Refining a nanobody against a PIN domain protein

The target is a PIN domain-containing protein from the Parcubacteria group, and the sequence used here may be just one domain of it. Its binding site is built mostly from helices, with a few loop residues, and mixes hydrophobic side chains with polar and charged ones.

Target sequence: MSYLLDSNILIDFLNGHKETYAWVADQRKAGSILKISFVSRIEVLSLSELKDSQIKQIEDFLNTFDMNPFVSLDILGTAAALRRKKLLTLGDATIAATAIVGRMTLVTNDKKMLKVAKELVPVLSV

Starting nanobody: QVQLVESGGGLVQAGGSLRLSCAASGSISPFGIRGWYRQAPGKQRELVAAIGALGRIRYADSVKGRFTLSRDNAKNTVYLQMNSLKPEDTAVYYCNVYQERDYWGQGTQVTVSS

Predicted starting complex, target first:
């Protein structure tokens, strides 16, 4: 089972949301493939509360997830189509497009993302 | 392995303060969740406060503004400063670490007399 984790799942994990932490741990024990978009890497490393001393630790955390090494034209085109609907930010549209093109289950706690993406790809909240 | 030892509990009059300490032996994951839970007689154990990897702290609504969680990473110790204590804060307070599973301390009794 392949899951694409939205940025808020990573942030909730790092903020000590126990249910999110436990879900990630359970999926790793089950051998599930946990992926992130490059957008999520940028968004997590962009958090204003991060101190320079924390960056290496957060990078190490992010490196424990599979990240697509390239962005295909299909992902770009799908993200652009989602952006034309004016329901998602550029980042959210790119994350959703990554899940759609990759046929992954999108994992997010964002209610807007859940609502918009559920018509196009399997979605899960934790 | 992680072992947790609480200290600082005791008897205090309403309106008073206590400071709980939780010393860890072993290695805390940098991504682990550290916090305090409490259990009053006849009730379920409930979260009091927790701190994650980013340093953001969550508090139960019932203690917000009165309790302060802090940590000293050099000493592998977390603290719970409890101010403006009320009789309803009476409970056994448990230090907790969650990483691959829950680790619990033995508990320390806090009793707030009216």
């Amino acid at each position: 089972m392949s899951y694409l984790l939205d940025s808020n799942i990573l942030i909730d994990f790092l903020n000590g949301h126990k249910e999110t932490y436990a879900w990630v741990a359970d999926q790793r024990k089950a051998g599930s493939i946990l992926k992130i978009s490059f957008v999520s890497r940028i968004e997590v490393l962009s958090l204003s509360e991060l101190k320079d001393s924390q960056i290496k630790q957060i990078e190490d955390f992010l490196n424990t997830f599979d990240m697509n090494p390239f962005v295909s034209l299909d992902i770009l085109g799908t993200a652009a189509a989602l952006r034309r609907k004016k329901l998602l930010t550029l980042g959210d549209a790119t994350i959703a497009a990554t899940a759609i093109v990759g046929r992954m289950t999108l994992v997010t706690n964002d209610k807007k993302m859940l609502k918009v993406a559920k018509e196009l790809v399997p979605v899960l909240s934790v | 392995q992680v072992q947790l030892v609480e200290s600082g509990g005791g008897l205090v009059q309403a309106g008073g303060s206590l400071r709980l300490s939780c010393a860890a032996s072993g290695s805390i994951s940098p991504f682990g969740i550290r916090g305090w839970y409490r259990q009053a007689p006849g009730k379920q154990r409930e979260l009091v406060a927790a701190i994650g990897a980013l340093g953001r702290i969550r508090y139960a609504d019932s203690v917000k503004g009165r309790f302060t969680l802090s940590r000293d990473n050099a000493k592998n110790t977390v603290y719970l400063q409890m101010n403006s204590l009320k009789p309803e804060d009476t409970a056994v307070y448990y230090c907790n670490v969650y990483q691959e599973r829950d680790y619990w301390g033995q508990g320390t009794q806090v009793t707030v007399s009216s």

All structures and binding outcomes here come from a predictive model, not from measurement. Residues are numbered sequentially along each chain, without an antibody numbering scheme.

The starting binder uses all three of its binding loops. In CDR1, Pro30 and Phe31 lie near the target's Gln57, and Ile33 near its Tyr21. In CDR2, Ala53, Leu54, Arg56 and Arg58 follow the target from Leu14 to His17. In CDR3, Tyr98 and Asp102 meet the target's Lys18. Each step makes its mutations in the reference, meaning the best binder so far.

What does Ile33→Thr + Arg56→Ser + Tyr98→Phe do, with a mutation in each loop? Predicted affinity is far lower. In the reference, Ile33 rests against the target's Gly16, Lys18 and Tyr21, Arg56 against its Asn15, and Tyr98 against its Lys18, Tyr21 and Ala22. All three side chains shrink, which may loosen the fit, but the variant has no reliable placement in which to check.

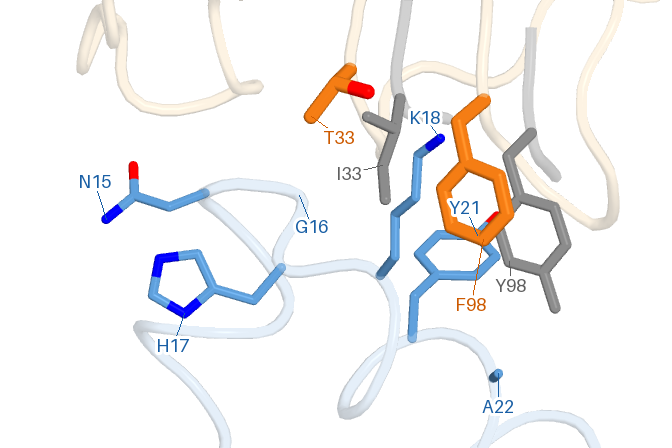
Tyr98→Phe and Ile33→Thr near the target's Gly16, Lys18 and Tyr21, with old side chains gray, new ones orange and target residues blue. Only one of the repeated predictions is pictured each time, with dashes for its possible hydrogen bonds; some don't hold up in repeat predictions, and the text doesn't count them.

How about Pro30→Asn + Arg58→Thr + Tyr98→Trp? This variant is much less likely to bind, by the model. It replaces a rigid proline touching the target's Gln57 and an arginine lying on its His17, and enlarges the ring beside its Tyr21. With no dependable new contacts, the three effects cannot be separated.

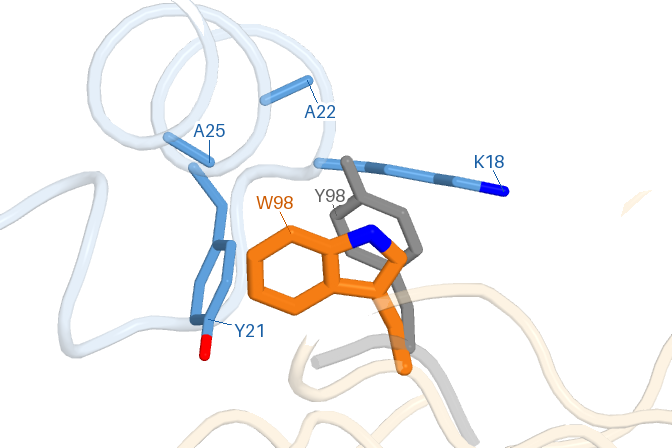
Tyr98→Trp, overlaid on the reference pose, beside the target's Lys18, Tyr21, Ala22 and Ala25.

What follows from Arg56→Gly + Asp102→Pro, in CDR2 and CDR3? The modelled interface deteriorates sharply, leaving the binder's position uncertain. Glycine has no side chain to lay against the target's Asn15, and proline cannot keep the aspartate's salt bridge to the target's Lys18. Either loss could matter.

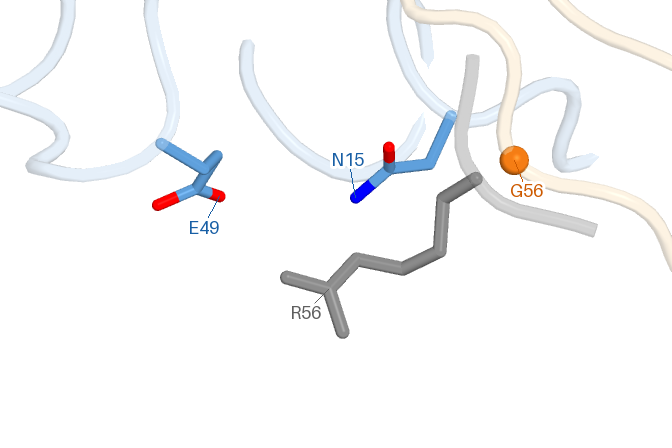
Arg56→Gly with the target's Asn15 and Glu49.

What about Ile33→Phe alone, in CDR1? It is predicted to be very harmful. Isoleucine fits against the target's Gly16, Lys18 and Tyr21, whereas the phenylalanine variant finds no convincing fit. Both residues are hydrophobic, so size or shape is the likely problem.

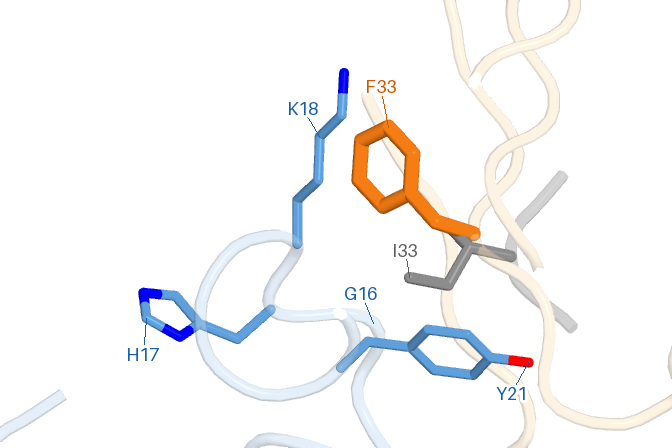
Ile33→Phe beside the target's Gly16, His17, Lys18 and Tyr21.

How does Ile33→Leu + Arg58→Tyr + Tyr98→Ser fare? Predicted affinity falls steeply, and the model cannot place the binder with confidence. Leucine keeps isoleucine's size but branches differently, tyrosine replaces the arginine on the target's His17, and serine removes the ring covering its Lys18, Tyr21 and Ala22. Any of these could contribute.

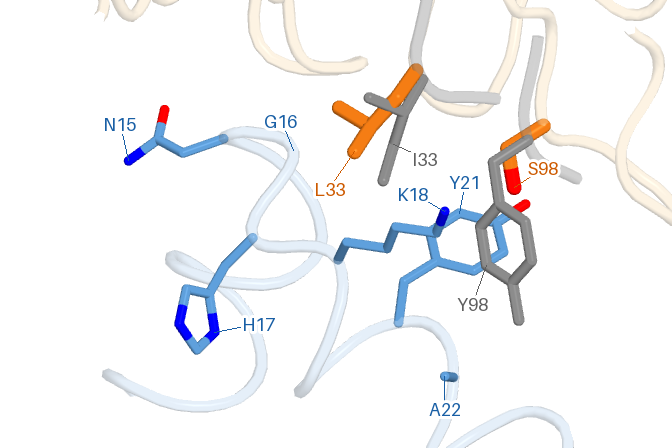
Ile33→Leu and Tyr98→Ser, overlaid on the reference pose, near the target's Gly16, Lys18, Tyr21 and Ala22.

What happens with Ile33→Trp? Binding becomes far less likely, by the model, and no trustworthy complex emerges. Together with the phenylalanine result, this suggests that the spot isoleucine occupies by the target's Gly16, Lys18 and Tyr21 has little room for an aromatic ring.

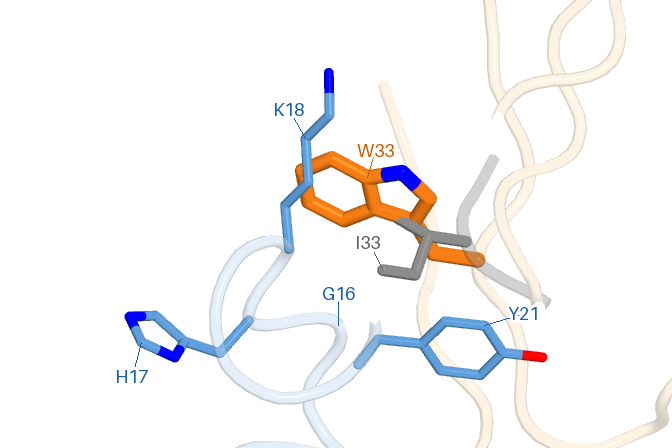
Ile33→Trp with the target's Gly16, His17, Lys18 and Tyr21.

What does Leu54→Gln do in CDR2? The modelled interface deteriorates badly. The leucine nestles against the target's Leu14, and their backbones share a hydrogen bond. The variant's contacts are uncertain, but a polar amide is probably a poor substitute in this leucine-to-leucine contact.

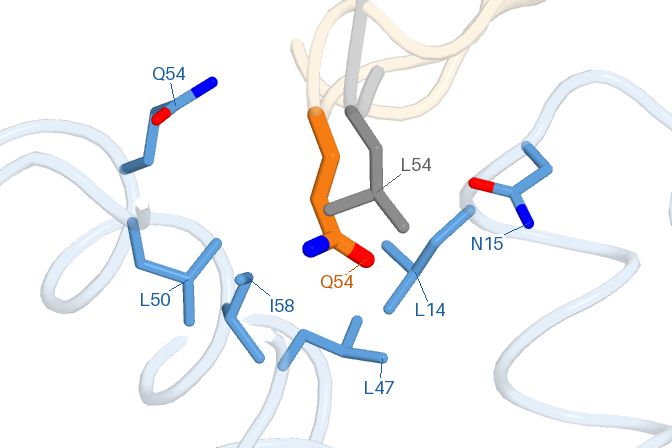
Leu54→Gln among the target's Leu14, Leu47, Leu50 and Ile58.

And Arg56→Lys, in the same loop? Predicted affinity is higher, and this variant becomes the reference. Lysine lies against the target's Asn15 as arginine does, keeping the positive charge with a smaller tip. Elsewhere, the binder's Pro30 eases away from the target's Gln57. These contacts do not explain the gain.

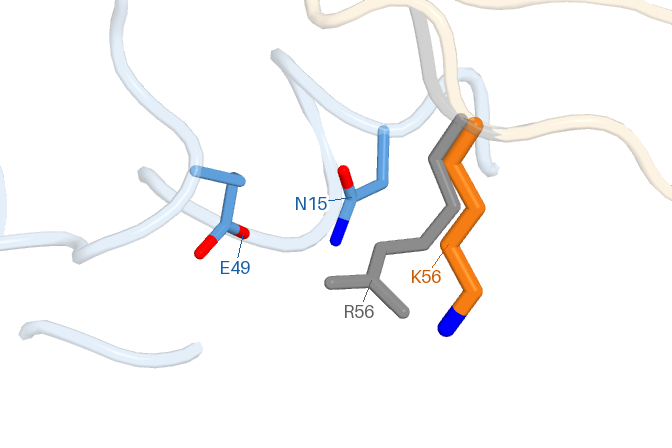
Arg56→Lys with the target's Asn15 and Glu49.

With Lys56 in place, what comes of Ile33→Glu + Ala53→Ile? The pair is predicted to be strongly harmful. Glutamate puts a charge where isoleucine makes nonpolar contact, and having the target's Lys18 nearby does not rescue the design. Ala53, which touches the target's Leu14 and hydrogen bonds to its backbone, becomes branched and bulkier. The resulting geometry is too uncertain to assign blame.

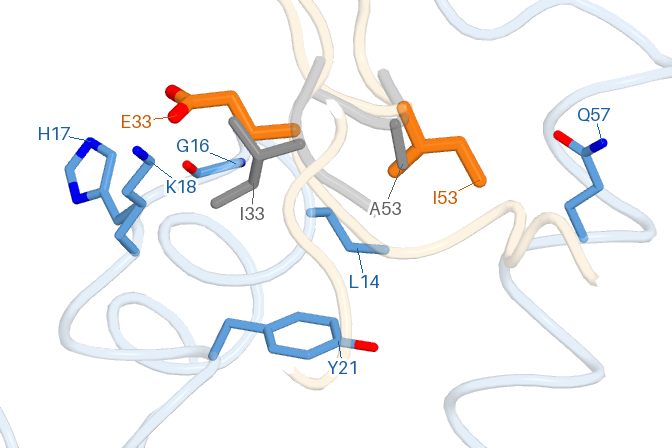
Ile33→Glu and Ala53→Ile near the target's Leu14, Lys18, Tyr21 and Gln57.

How does CDR1 respond to Ser29→Asn + Pro30→Asn? Predicted affinity is much lower, with no clear binding arrangement. The serine only grazes the target's Tyr21 and the proline its Gln57, so lost contacts explain little. Removing proline's backbone restraint may alter the loop's shape.

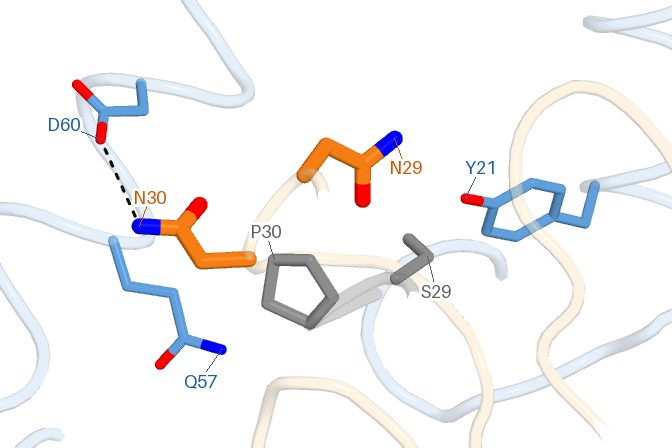
Ser29→Asn and Pro30→Asn with the target's Tyr21, Gln57 and Asp60.

What is the effect of Pro30→Thr + Leu54→Glu + Asp102→Thr? The model rates this binder far less likely to bind and cannot settle its position. Besides changing the proline near the target's Gln57, the step puts a charge where leucine now meets the target's Leu14 and Ile58, and removes the salt bridge to its Lys18. Each is a plausible cost.

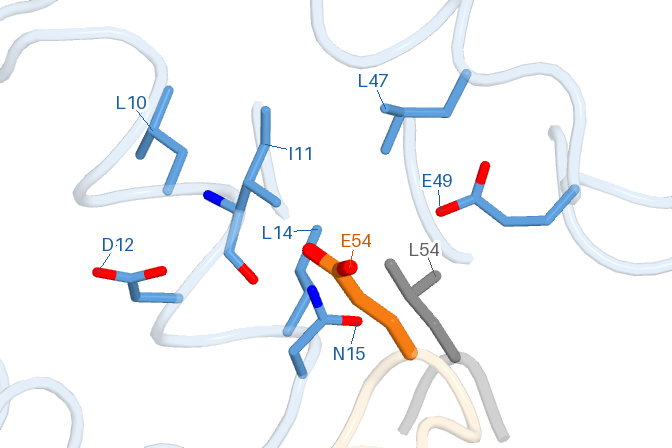
Leu54→Glu, overlaid on the reference pose, near the target's Ile11, Leu14, Asn15 and Leu47.

What about Leu54→Tyr by itself? Predicted affinity drops a long way. The leucine's contacts with the target's Leu14 and Ile58 have no reliable counterpart in the variant. Since glutamine also does poorly, this spot seems to prefer a nonpolar side chain of moderate size.

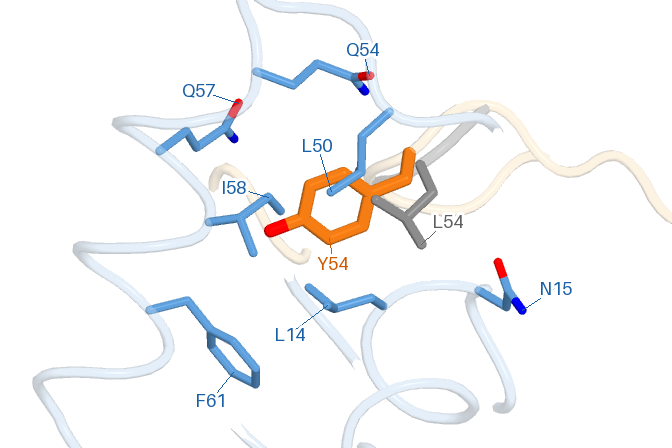
Leu54→Tyr, overlaid on the reference pose, among the target's Leu14, Leu50, Ile58 and Phe61.

Where does Phe31→Leu + Arg58→Lys lead, in CDR1 and CDR2? The modelled interface improves, and both mutations join the reference. Leucine keeps phenylalanine's contacts with the target's Gln57 and Phe61, and its backbone gains a hydrogen bond to the target's Tyr21. Arg58 by now only brushes the target's Gly16, and lysine makes no lasting contact. The smaller residue at 31 may let CDR1 settle differently, though neither mutation is tested alone.

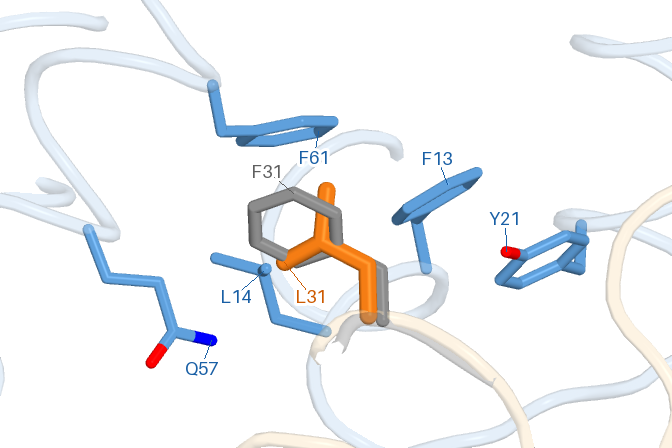
Phe31→Leu with the target's Phe13, Leu14, Tyr21, Gln57 and Phe61.

What does Tyr98→Glu do in CDR3? It is predicted to be severely harmful. Tyrosine spreads over the target's Lys18, Tyr21 and Ala22. Glutamate could in principle pair with that lysine, but no credible complex appears, suggesting that the ring's broad surface is worth more here than an added charge.

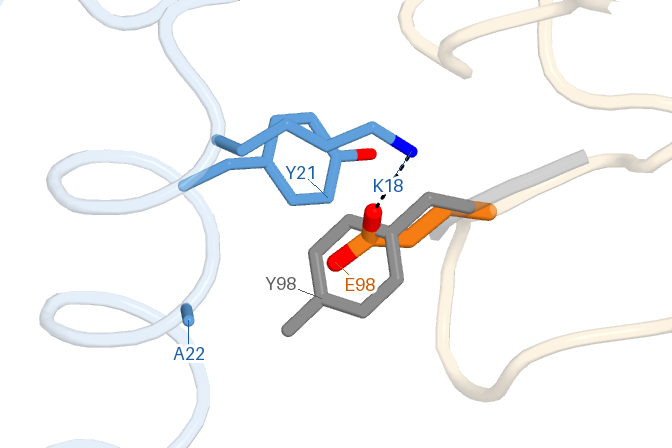
Tyr98→Glu beside the target's Lys18, Tyr21 and Ala22.

And Glu100→Gly, further along that loop? This mutation is predicted to be helpful and is carried forward. Glutamate only skims the target's Lys29, and glycine makes similarly faint contact with its Tyr21 and Ala25. The binder's Leu31 even loses its hydrogen bond to the target's Tyr21. The contacts offer no clear reason, although glycine's flexibility may suit the loop.

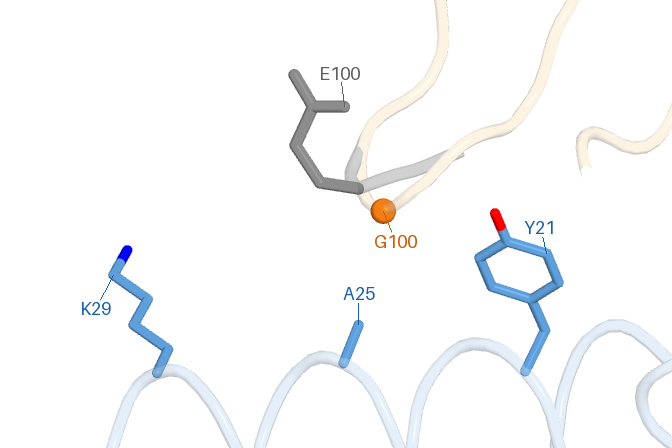
Glu100→Gly with the target's Tyr21, Ala25 and Lys29.

How does Leu31→Val + Tyr98→Asn turn out? Binding is much less likely, by the model, and the new contacts are unresolved. Leu31 now leans on the target's Phe13 and Phe61, which the shorter valine may struggle to reach. Asparagine, meanwhile, gives up the aromatic cover over the target's Lys18, Tyr21 and Ala22.

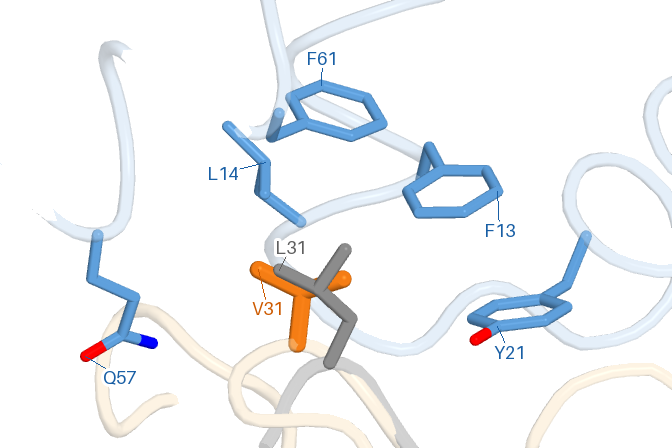
Leu31→Val near the target's Phe13, Leu14 and Phe61.

What results from Leu31→Tyr + Ala53→Tyr + Arg101→Glu, spread across the three loops? Predicted affinity is higher, making this the new reference. Where leucine touches the target's Phe13 and Phe61, Tyr31 lies against Gln57 and Phe61 and hydrogen bonds to the Gln57 backbone. Tyr53 keeps alanine's contact and backbone hydrogen bond with the target's Leu14, reaches its Gln54, Gln57 and Ile58, and also hydrogen bonds to Gln57. A ring tipped with a hydroxyl seems well suited to this partly oily, partly polar patch.

In CDR3, Arg101 has no stable contact, whereas Glu101 lightly touches the target's Lys29, and the backbone of the binder's Gly100 gains a hydrogen bond to that lysine. The credit belongs to the three mutations together.

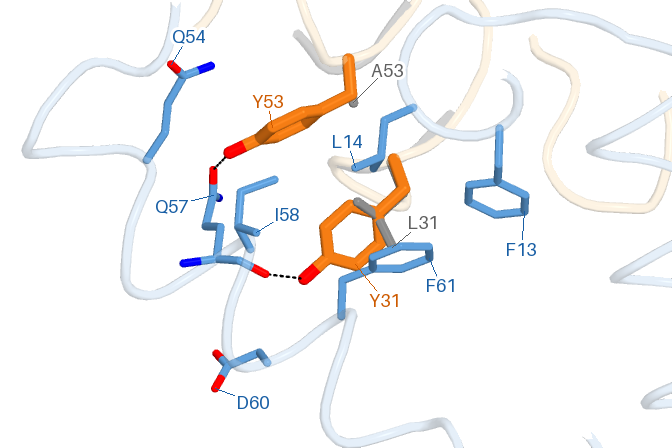
Leu31→Tyr and Ala53→Tyr with the target's Leu14, Gln54, Gln57, Ile58 and Phe61.

What does Gly100→Tyr bring to CDR3? Predicted affinity is lower, so glycine stays. Tyrosine rests on the target's Ala25 and hydrogen bonds to its Arg28, and the binder's Leu54 picks up contact with the target's Asn15. However, the backbone hydrogen bond to the target's Lys29 is gone. That bond, or glycine's freedom to bend, may outweigh the additions.

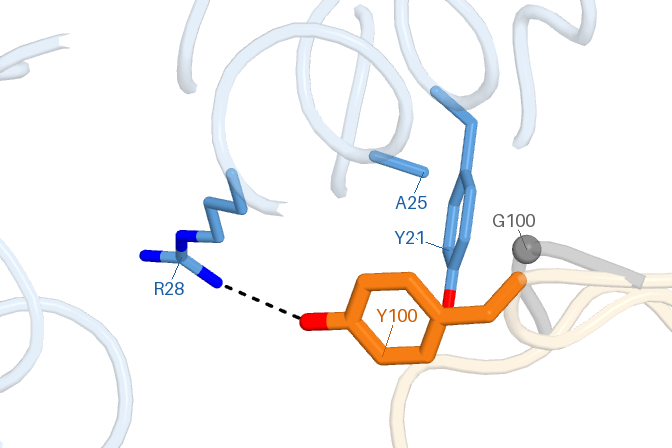
Gly100→Tyr beside the target's Tyr21, Ala25 and Arg28.

How does the design take Tyr31→Phe + Ile33→Lys + Gly100→Asn? The modelled interface deteriorates greatly. Phe31 touches the target's Leu14, Gln57 and Phe61 but has no hydroxyl to bond to the Gln57 backbone. Lys33 trades isoleucine's close fit for glancing contact with the target's Asn15, Gly16 and Lys18, whose like charge may repel it. Asn100 loses the bond to the target's Lys29 and just brushes its Tyr21.

The backbone pairing shifts too. The binder's Tyr53 and Leu54 lose their hydrogen bonds to the target's Leu14, and Leu54 no longer rests on it. New hydrogen bonds from binder Gly32 to target Leu14 and binder Tyr53 to target Asn15, plus renewed contact between binder Pro30 and target Gln57, apparently do not compensate.

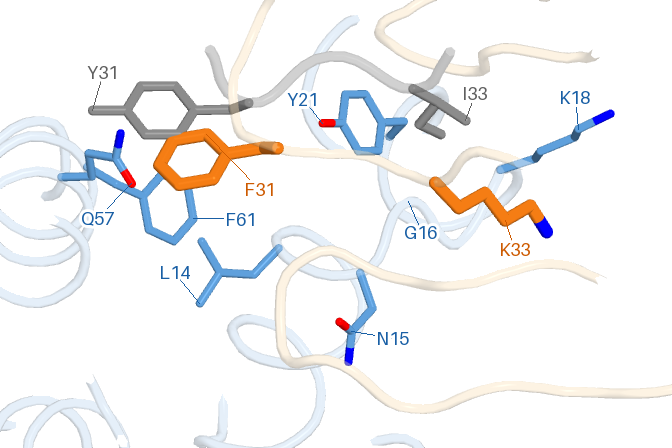
Tyr31→Phe and Ile33→Lys near the target's Leu14, Gly16, Lys18, Gln57 and Phe61.

The best design overall therefore carries Phe31→Tyr + Ala53→Tyr + Arg56→Lys + Arg58→Lys + Glu100→Gly + Arg101→Glu. Its interface is modelled with confidence, and its predicted affinity is far higher than that of the starting nanobody.

Final sequence: QVQLVESGGGLVQAGGSLRLSCAASGSISPYGIRGWYRQAPGKQRELVAAIGYLGKIKYADSVKGRFTLSRDNAKNTVYLQMNSLKPEDTAVYYCNVYQGEDYWGQGTQVTVSS

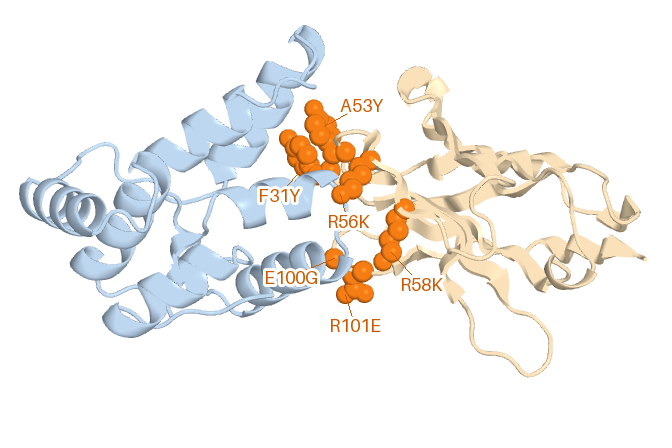
The final complex, with the target pale blue, the binder pale orange and side chains that differ from the start as orange spheres.

Against this target, the predictions favor keeping three binder residues: Ile33 against the target's Gly16, Lys18 and Tyr21, Leu54 against its Leu14, and Tyr98 across its Lys18, Tyr21 and Ala22. The favored design also retains the backbone hydrogen bonds from positions 53 and 54 to the target's Leu14, and the salt bridge from Asp102 to the target's Lys18, although that aspartate is never changed alone.

Around this core, the model prefers lysine to arginine at binder position 56, and glycine to glutamate or tyrosine at 100. It also favors tyrosines at 31 and 53 that pack and hydrogen bond around the target's Gln57, at least in combination with Glu101. What it disfavors most clearly is an aromatic ring at 33, a polar amide or bulky tyrosine at 54, and an acid in place of the ring at 98. Every combination that alters one of those three positions also does poorly in the predictions, so they are the ones to leave alone.